# Designing a nanobody against ribosomal protein uS8

The target is small ribosomal subunit protein uS8 from the Parcubacteria group.

Target sequence: MFSLRSQTWLYARLQSLSNLFPRISQRWQNPGYPKIIMVTDPISNMLIAIKNGAKAGKETVIIPHSNLKYAIASLLEREGYIKNVNKRGKKVKKFIACDIVYGTDKKTAKLTDLKRISKPSCRVYCPVGEIRNVRNGFGLAVFSTPKGLLTDREARAQKVGGELMFKIW

Starting nanobody, numbered sequentially rather than by an antibody scheme: QVQLVESGGGLVQAGGSLRLSCAASGSISSINIMGWYRQAPGKQRDFLAVIFSDGSTDYADSVKGRFTISRDNAKNTAYLQMNSLKVEDTAVYYCAASDERYYYYYYWGQGTQVTVSS

Folding the sequences together gives this model.
């Protein structure tokens, strides 16, 4: 049986496909090992870490930094799903730390679920006229637009469409 | 699974020094990040310092020059040397650590009280 091998320092063989990923990028992933072929989606990894942290009652999530990830975290903080968003470390070791927001009982996170929509393997774009509410307005959708990252409400108000990144409720 | 134990807190006069220790134990493969935070009554937990496995560091501006973080990778232990302590440094000090296997989340210690008297 083949085993999954990281490619940053060593070559790896996979069961059905040779998909090589840099080892540095994989240090911040928590995928199933060793037999899974991974299509790298750093945004999905971030969102899954937040979702799973919320379900497990975690206090603080730490995520490898990128400008896009920080913009997403800042938007989620603005919308009240997470708090205390900050960046720490230097250069390639920079990370984002944020705290998950829980209700008054400190058991139930404000975040119920999230769904990645547009992925590197299959992009999804939505013109402004087709933007709909999420969960009858209890949630939101996040769009990447020429005007930056916007919620569904902001994108409609600013009359721009864009790439539908994910939904959260 | 991973447990963090802080020690070294206590009562100290303003201008004095104190050295905190945080030992990580349990089911760990390798500690990637270790850090120190503090929380005064009624306030949010504030970042103080972080140290990576390669020894690189980052500090909050409020403690830069007075506090020094260091670590002993063989013992999975982090240290916070606190000099020139002020009454405003009075707080519960918490250690945080991230395991390489479960690196998306901090493990937190129980905290150690530091009280600075004038």
């Amino acid at each position: 049986m083949f085993s999954l091998r990281s490619q940053t320092w060593l070559y790896a063989r996979l069961q059905s496909l040779s998909n090589l990923f840099p080892r540095i990028s994989q240090r911040w992933q928590n995928p199933g090992y060793p037999k899974i072929i991974m299509v790298t989606d750093p945004i999905s990894n971030m969102l899954i870490a937040i979702k799973n942290g919320a379900k497990a009652g975690k206090e603080t999530v730490i995520i490898p930094h990128s400008n896009l990830k920080y913009a997403i975290a800042s938007l989620l903080e603005r919308e009240g799903y997470i708090k205390n968003v900050n960046k720490r470390g230097k250069k390639v070791k920079k990370f984002i730390a944020c705290d998950i927001v829980y209700g008054t009982d400190k058991k139930t996170a404000k975040l119920t679920d999230l769904k990645r929509i547009s992925k590197p393997s299959c992009r999804v774009y939505c013109p402004v006229g087709e933007i709909r509410n999420v969960r009858n307005g209890f949630g939101l959708a996040v769009f990447s637009t020429p005007k930056g990252l916007l919620t569904d409400r902001e994108a409609r108000a600013q009359k721009v469409g864009g790439e539908l990144m994910f939904k959260i409720w | 699974q991973v447990q963090l134990v802080e020690s070294g807190g206590g009562l100290v006069q303003a201008g004095g020094s104190l050295r905190l220790s945080c030992a990580a134990s349990g089911s760990i493969s390798s500690i990637n990040i270790m850090g120190w935070y503090r929380q005064a009554p009624g306030k949010q937990r504030d970042f103080l310092a972080v140290i990576f496995s390669d020894g690189s560091t980052d500090y909050a501006d409020s403690v830069k020059g007075r506090f020094t973080i260091s670590r002993d990778n063989a013992k999975n232990t982090a240290y916070l040397q606190m000099n020139s302590l002020k009454v405003e440094d009075t707080a519960v000090y918490y250690c945080a650590a991230s395991d390489e296997r479960y690196y998306y989340y901090y493990y937190w210690g129980q905290g150690t009280q530091v009280t600075v008297s004038s």

Every structure and change in binding described here comes from prediction, not measurement.

## CDR2 and the edges of the interface

What does D58W do? The binder's Asp58, in CDR2, rests against target Gly89 and hydrogen-bonds to its backbone.

Result: The mutation is predicted to impair binding severely, so the starting design remains the baseline. No reliable bound arrangement emerges, perhaps because tryptophan adds bulk while giving up the carboxylate's hydrogen bond.

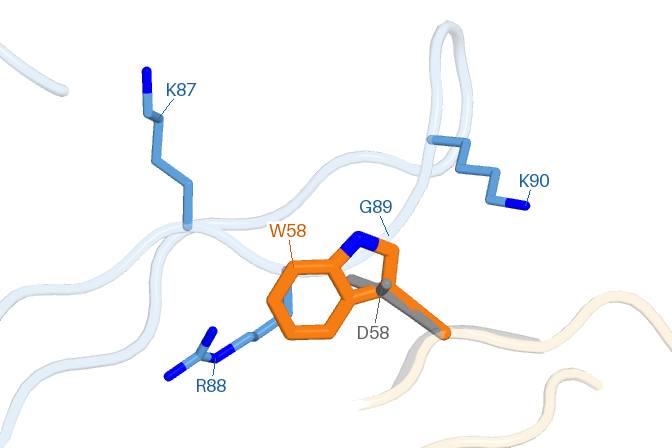
D58W overlaid on the baseline pose near target Lys87, Arg88, Gly89 and Lys90, with the old side chain gray, the new one orange and target residues blue. Dashes in these pictures mark polar contacts in a single prediction; the text counts only contacts that most of the models share.

What happens with N32W in CDR1? The binder's Asn32 has no consistent contact with the target.

Result: Predicted binding is about the same, and the mutation is set aside. The tryptophan lies against target Gly32 and Ile62 as the binder shifts, but these contacts bring no clear benefit.

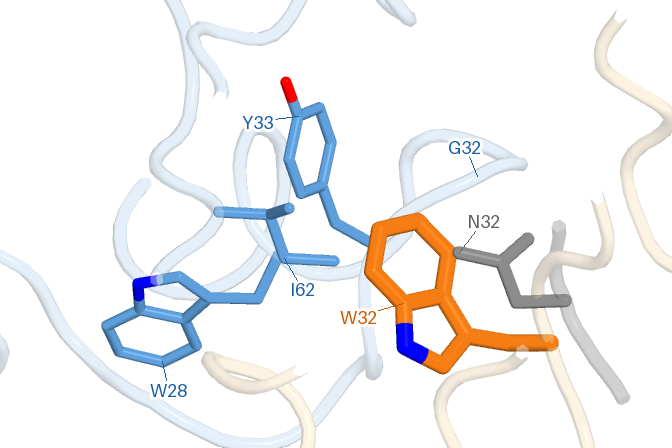
N32W with target Trp28, Gly32, Tyr33 and Ile62.

How does E100Q fare? It removes the charge from the binder's Glu100, a CDR3 residue with no regular target partner.

Result: Expected affinity hardly moves, and the baseline stands. The binder repositions, but glutamine finds no lasting partner either.

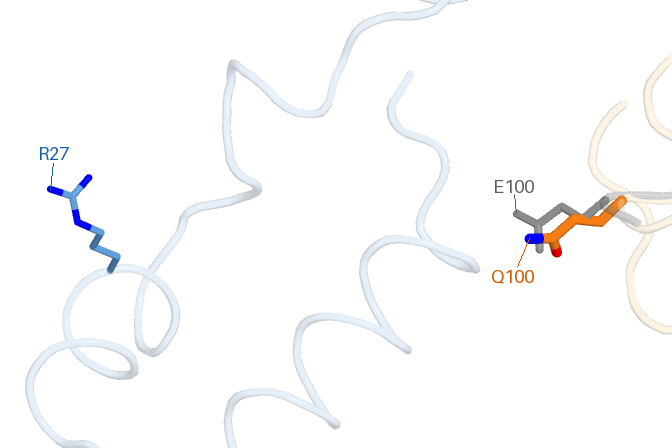
E100Q with target Arg27.

## CDR3 tyrosines and the CDR2 face

What is the effect of Y105S? The binder's Tyr105 sits against target Ala49, Gly53, Lys58 and Val61, and hydrogen-bonds to the backbone of the first two, both helical residues.

Result: Serine is expected to reduce affinity sharply, and Tyr105 stays. The binder can no longer be placed with confidence. Serine has a hydroxyl too, but is probably too short to reach the same backbone or replace the ring's packing.

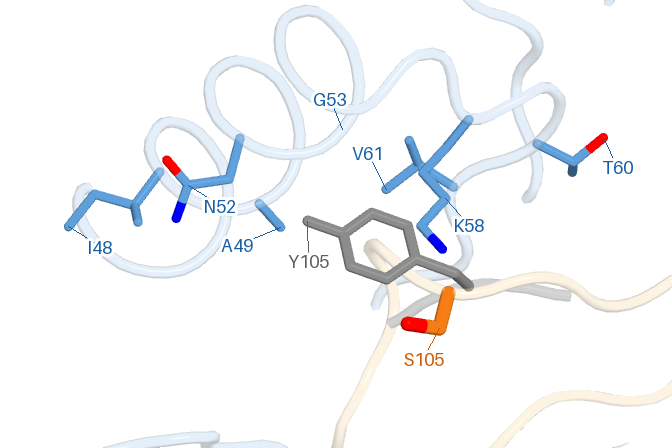
Y105S overlaid on the baseline pose, with target Ala49, Gly53, Lys58 and Val61.

What about D58T, which puts threonine where the binder's aspartate bonds to the backbone of target Gly89?

Result: This step is predicted to impair binding greatly and is discarded. The bound geometry becomes uncertain. With both a small polar residue and a large aromatic faring poorly, the loss of the carboxylate is a likelier cause than size alone.

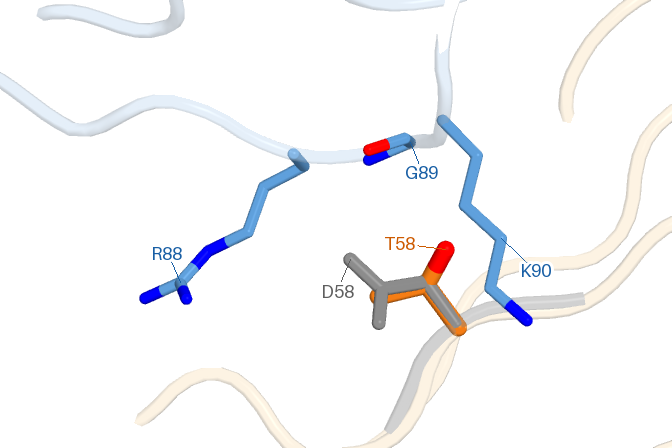
D58T overlaid on the baseline pose, with target Arg88, Gly89 and Lys90.

What does Y103R change? The binder's Tyr103 only grazes target Trp28 and Ile62.

Result: Arginine is expected to reduce affinity markedly, so it is not kept. No convincing complex forms in the prediction, an effect that the tyrosine's light contacts do not explain.

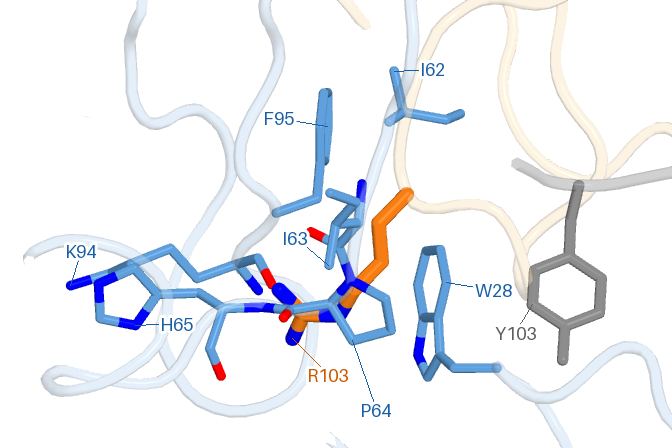
Y103R overlaid on the baseline pose, with target Trp28, Ile62, Pro64 and Lys94.

How does the interface respond to Y104P? The binder's Tyr104 leans on target Trp28, Ala49 and Pro64, while its backbone hydrogen-bonds to that of target Ile62, in a strand.

Result: Proline is predicted to impair binding heavily and is dropped. The binder has no well-defined placement. Proline lacks both the aromatic ring and a backbone NH, so it may disrupt packing and strand pairing together.

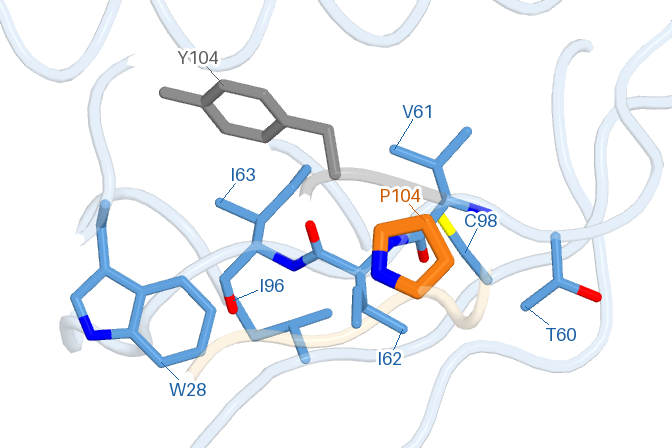
Y104P overlaid on the baseline pose, with target Trp28, Val61, Ile62 and Ile63.

What follows from Y103T, which replaces the binder ring that brushes target Trp28 and Ile62 with a small polar side chain?

Result: Predicted affinity is essentially unchanged, and the baseline keeps tyrosine. In a shifted pose, threonine just reaches target Ile62, suggesting that this position does not require a ring.

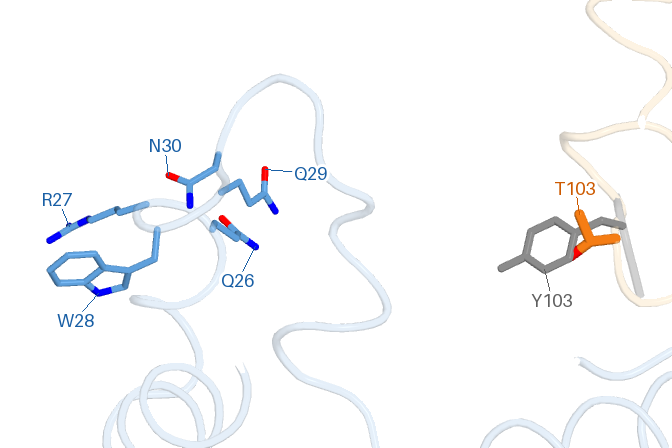
Y103T with target Gln26, Arg27, Trp28, Gln29 and Asn30.

What does D54Y do in CDR2? The binder's Asp54 forms a salt bridge with Lys93, in a target loop.

Result: The mutation is expected to reduce affinity steeply, so Asp54 stays. No dependable pose is found, plausibly because a neutral ring cannot replace the charge pairing.

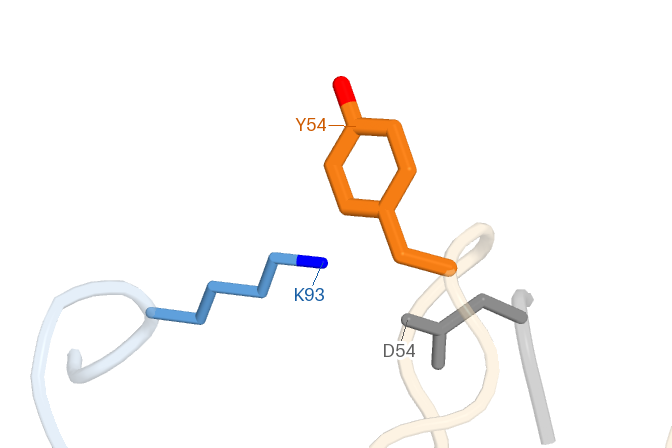
D54Y with target Lys93.

How does Y105M compare with the baseline? It replaces the binder tyrosine that contacts target Ala49, Gly53, Lys58 and Val61.

Result: Methionine is predicted to impair binding strongly and is left behind. The complex is poorly defined. A flexible hydrophobic chain apparently cannot stand in for a rigid ring tipped with a hydroxyl.

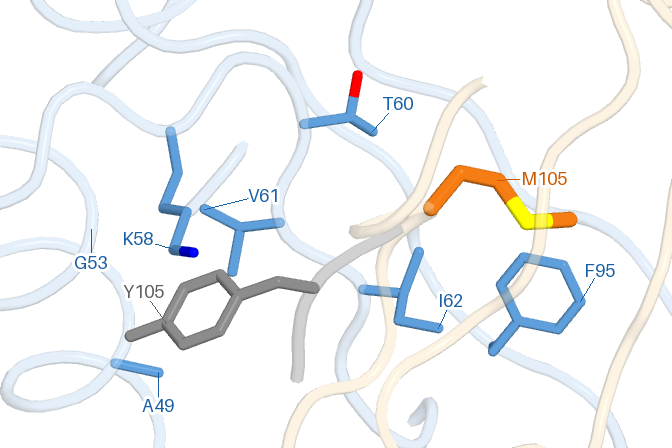
Y105M overlaid on the baseline pose, with target Ala49, Gly53, Lys58 and Val61.

What about Y103L, at the binder position that lightly meets target Trp28 and Ile62?

Result: Leucine is expected to reduce affinity greatly and is not retained. It yields no trustworthy pose. The contacts leave it unclear why tyrosine and threonine are tolerated here while leucine and arginine are not.

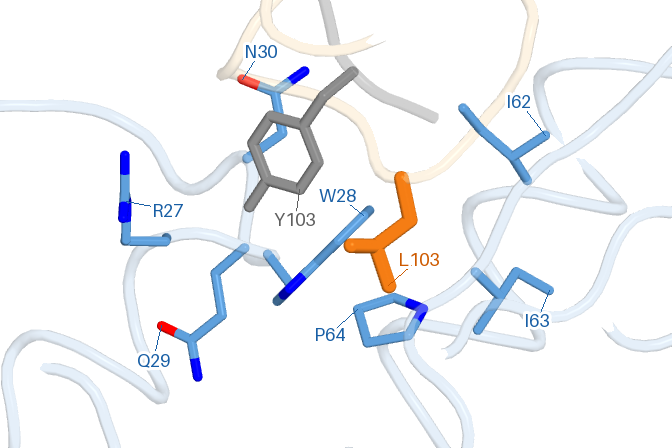
Y103L overlaid on the baseline pose, with target Trp28, Ile62, Ile63 and Pro64.

What is the effect of F52N? The binder's Phe52, in CDR2, lies against target Gly89, Lys93 and Phe95.

Result: This step is predicted to impair binding severely, and the baseline is unchanged. The binder's position becomes uncertain. Small, polar asparagine is probably a poor match for the target's aromatic ring and the hydrocarbon stretch of its lysine.

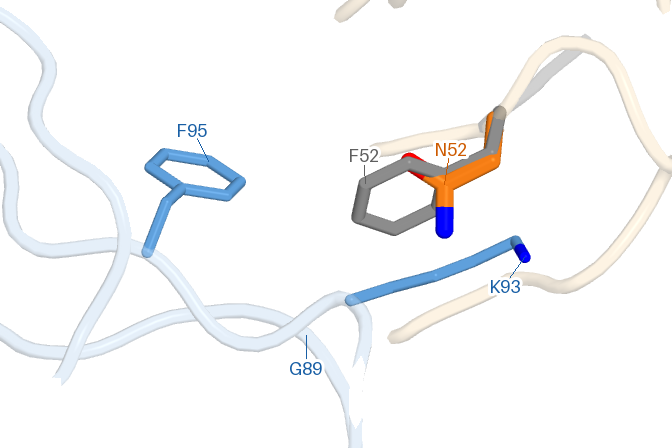
F52N overlaid on the baseline pose, with target Gly89, Lys93 and Phe95.

## The rim of CDR3 and CDR1

What happens with Y102D? The binder's Tyr102, in CDR3, makes no persistent contact with the target.

Result: Aspartate is predicted to improve binding, and Y102D joins the baseline. The pose shifts, and the new Asp102 forms a salt bridge with target Lys58. Giving an idle position a complementary charge is a plausible source of the gain.

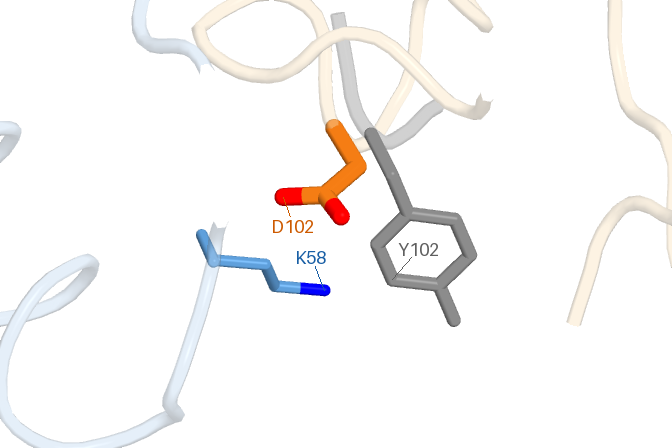
Y102D with target Lys58.

What does N32W do on this baseline? The binder's Asn32 still lacks a stable target partner.

Result: Here the mutation is expected to enhance affinity, and it is carried forward alongside Y102D. The binder moves again, settling Trp32 against target Ile62. Binder Phe52 loses touch with target Gly89, and binder Asp102 loses its salt bridge to target Lys58.

Hydrophobic packing in the adjusted pose may outweigh those losses. Since N32W was neutral in the starting design, its benefit appears to depend on Y102D, though not on keeping that salt bridge.

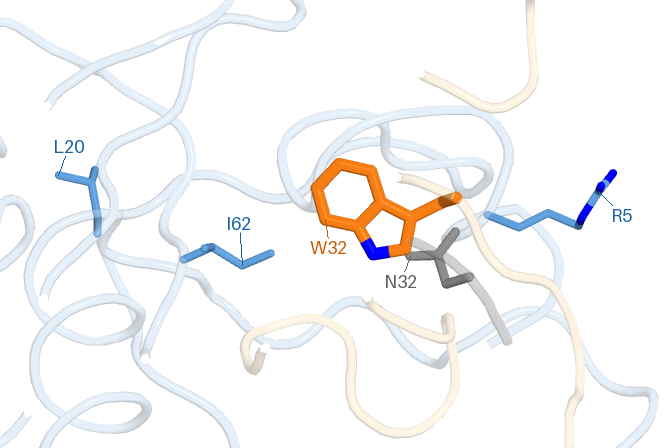
N32W with target Arg5, Leu20 and Ile62.

## CDR3 aromatics and the CDR1 flank

How does Y105F fare? The binder's Tyr105 contacts target Ala49, Gly53, Lys58 and Val61 and bonds to the helix backbone. Phenylalanine has the same ring without the hydroxyl.

Result: The mutation is predicted to impair binding drastically, so tyrosine stays. No clear binding mode remains. Taken with serine and methionine, this suggests that the position needs both the hydroxyl and the ring that holds it in place.

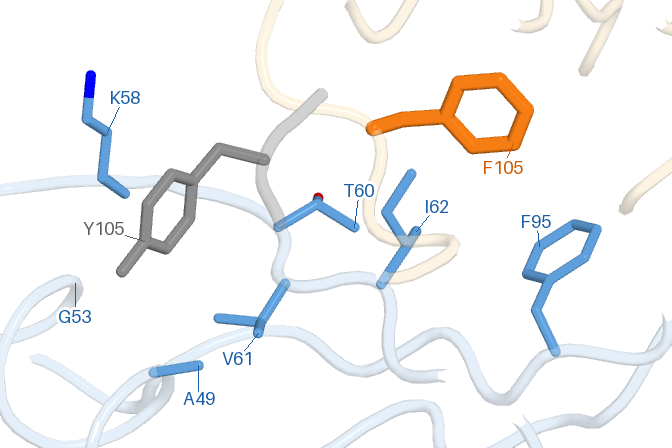
Y105F overlaid on the baseline pose, with target Ala49, Gly53, Lys58 and Val61.

What does S30T change? The binder's Ser30, in CDR1, does not consistently touch the target.

Result: Expected affinity stays about level, and serine is retained. Threonine makes no sustained contact either, so its extra methyl group probably has little to act on.

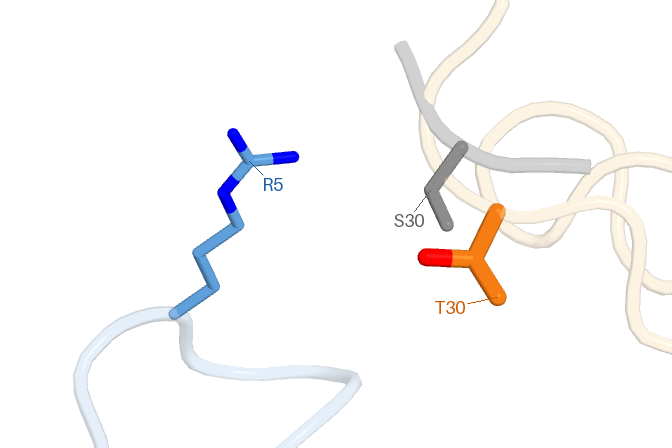
S30T with target Arg5.

What is the effect of Y106F? The binder's Tyr106 rests on target Thr60 and Ile62 and shares a backbone-to-backbone hydrogen bond with that threonine.

Result: Predicted binding is much the same, and the baseline holds. Phenylalanine preserves those interactions and also reaches target Phe95, while the salt bridge from binder Asp102 to target Lys58 returns. This hydroxyl seems dispensable, probably because the hydrogen bond here uses the main chain.

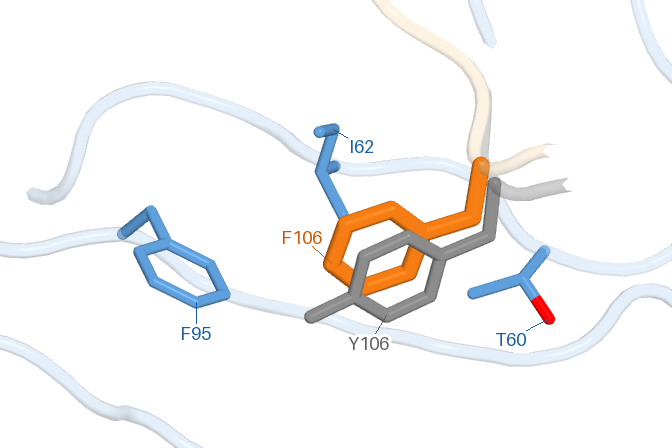
Y106F with target Thr60, Ile62 and Phe95.

## The whole interface

The best design is Y102D+N32W, which is predicted to improve binding greatly over the starting nanobody.

Final sequence: QVQLVESGGGLVQAGGSLRLSCAASGSISSIWIMGWYRQAPGKQRDFLAVIFSDGSTDYADSVKGRFTISRDNAKNTAYLQMNSLKVEDTAVYYCAASDERDYYYYYWGQGTQVTVSS

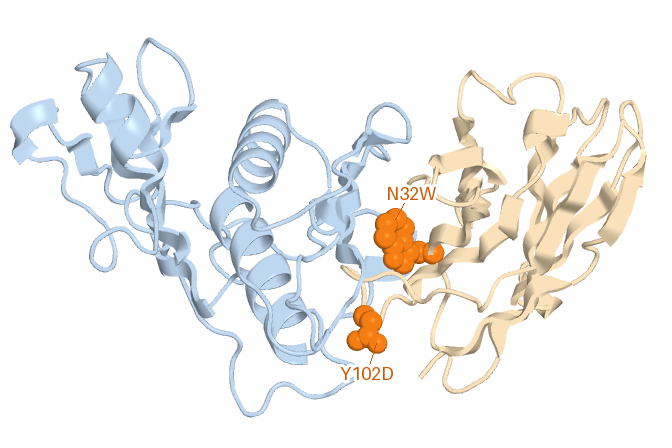
The final complex, with the target pale blue, the binder pale orange and the side chains changed by Y102D+N32W as orange spheres.

The predictions favor a CDR3 that pairs with the target's strand, with binder Tyr104 bonding to the backbone of target Ile62 and binder Tyr106 to that of target Thr60. Position 106 accepts tyrosine or phenylalanine. Between them, position 105 calls for tyrosine, which reaches the helix backbone at target Ala49 and Gly53.

In CDR2, they favor an aromatic Phe52 against target Lys93 and Phe95, an acidic Asp54 opposite target Lys93, and Asp58 at the backbone of target Gly89. Framework contacts, including binder Arg45 with target Glu59 and binder Phe47 with target Arg88, also appear but were not tested by mutation.

The predicted gains come from binder positions that began without steady contacts: aspartate at 102 and, in its company, tryptophan at 32. The changes to avoid are replacing binder Tyr105, Phe52 or either of those CDR2 aspartates, putting proline at 104, and putting arginine or leucine at 103.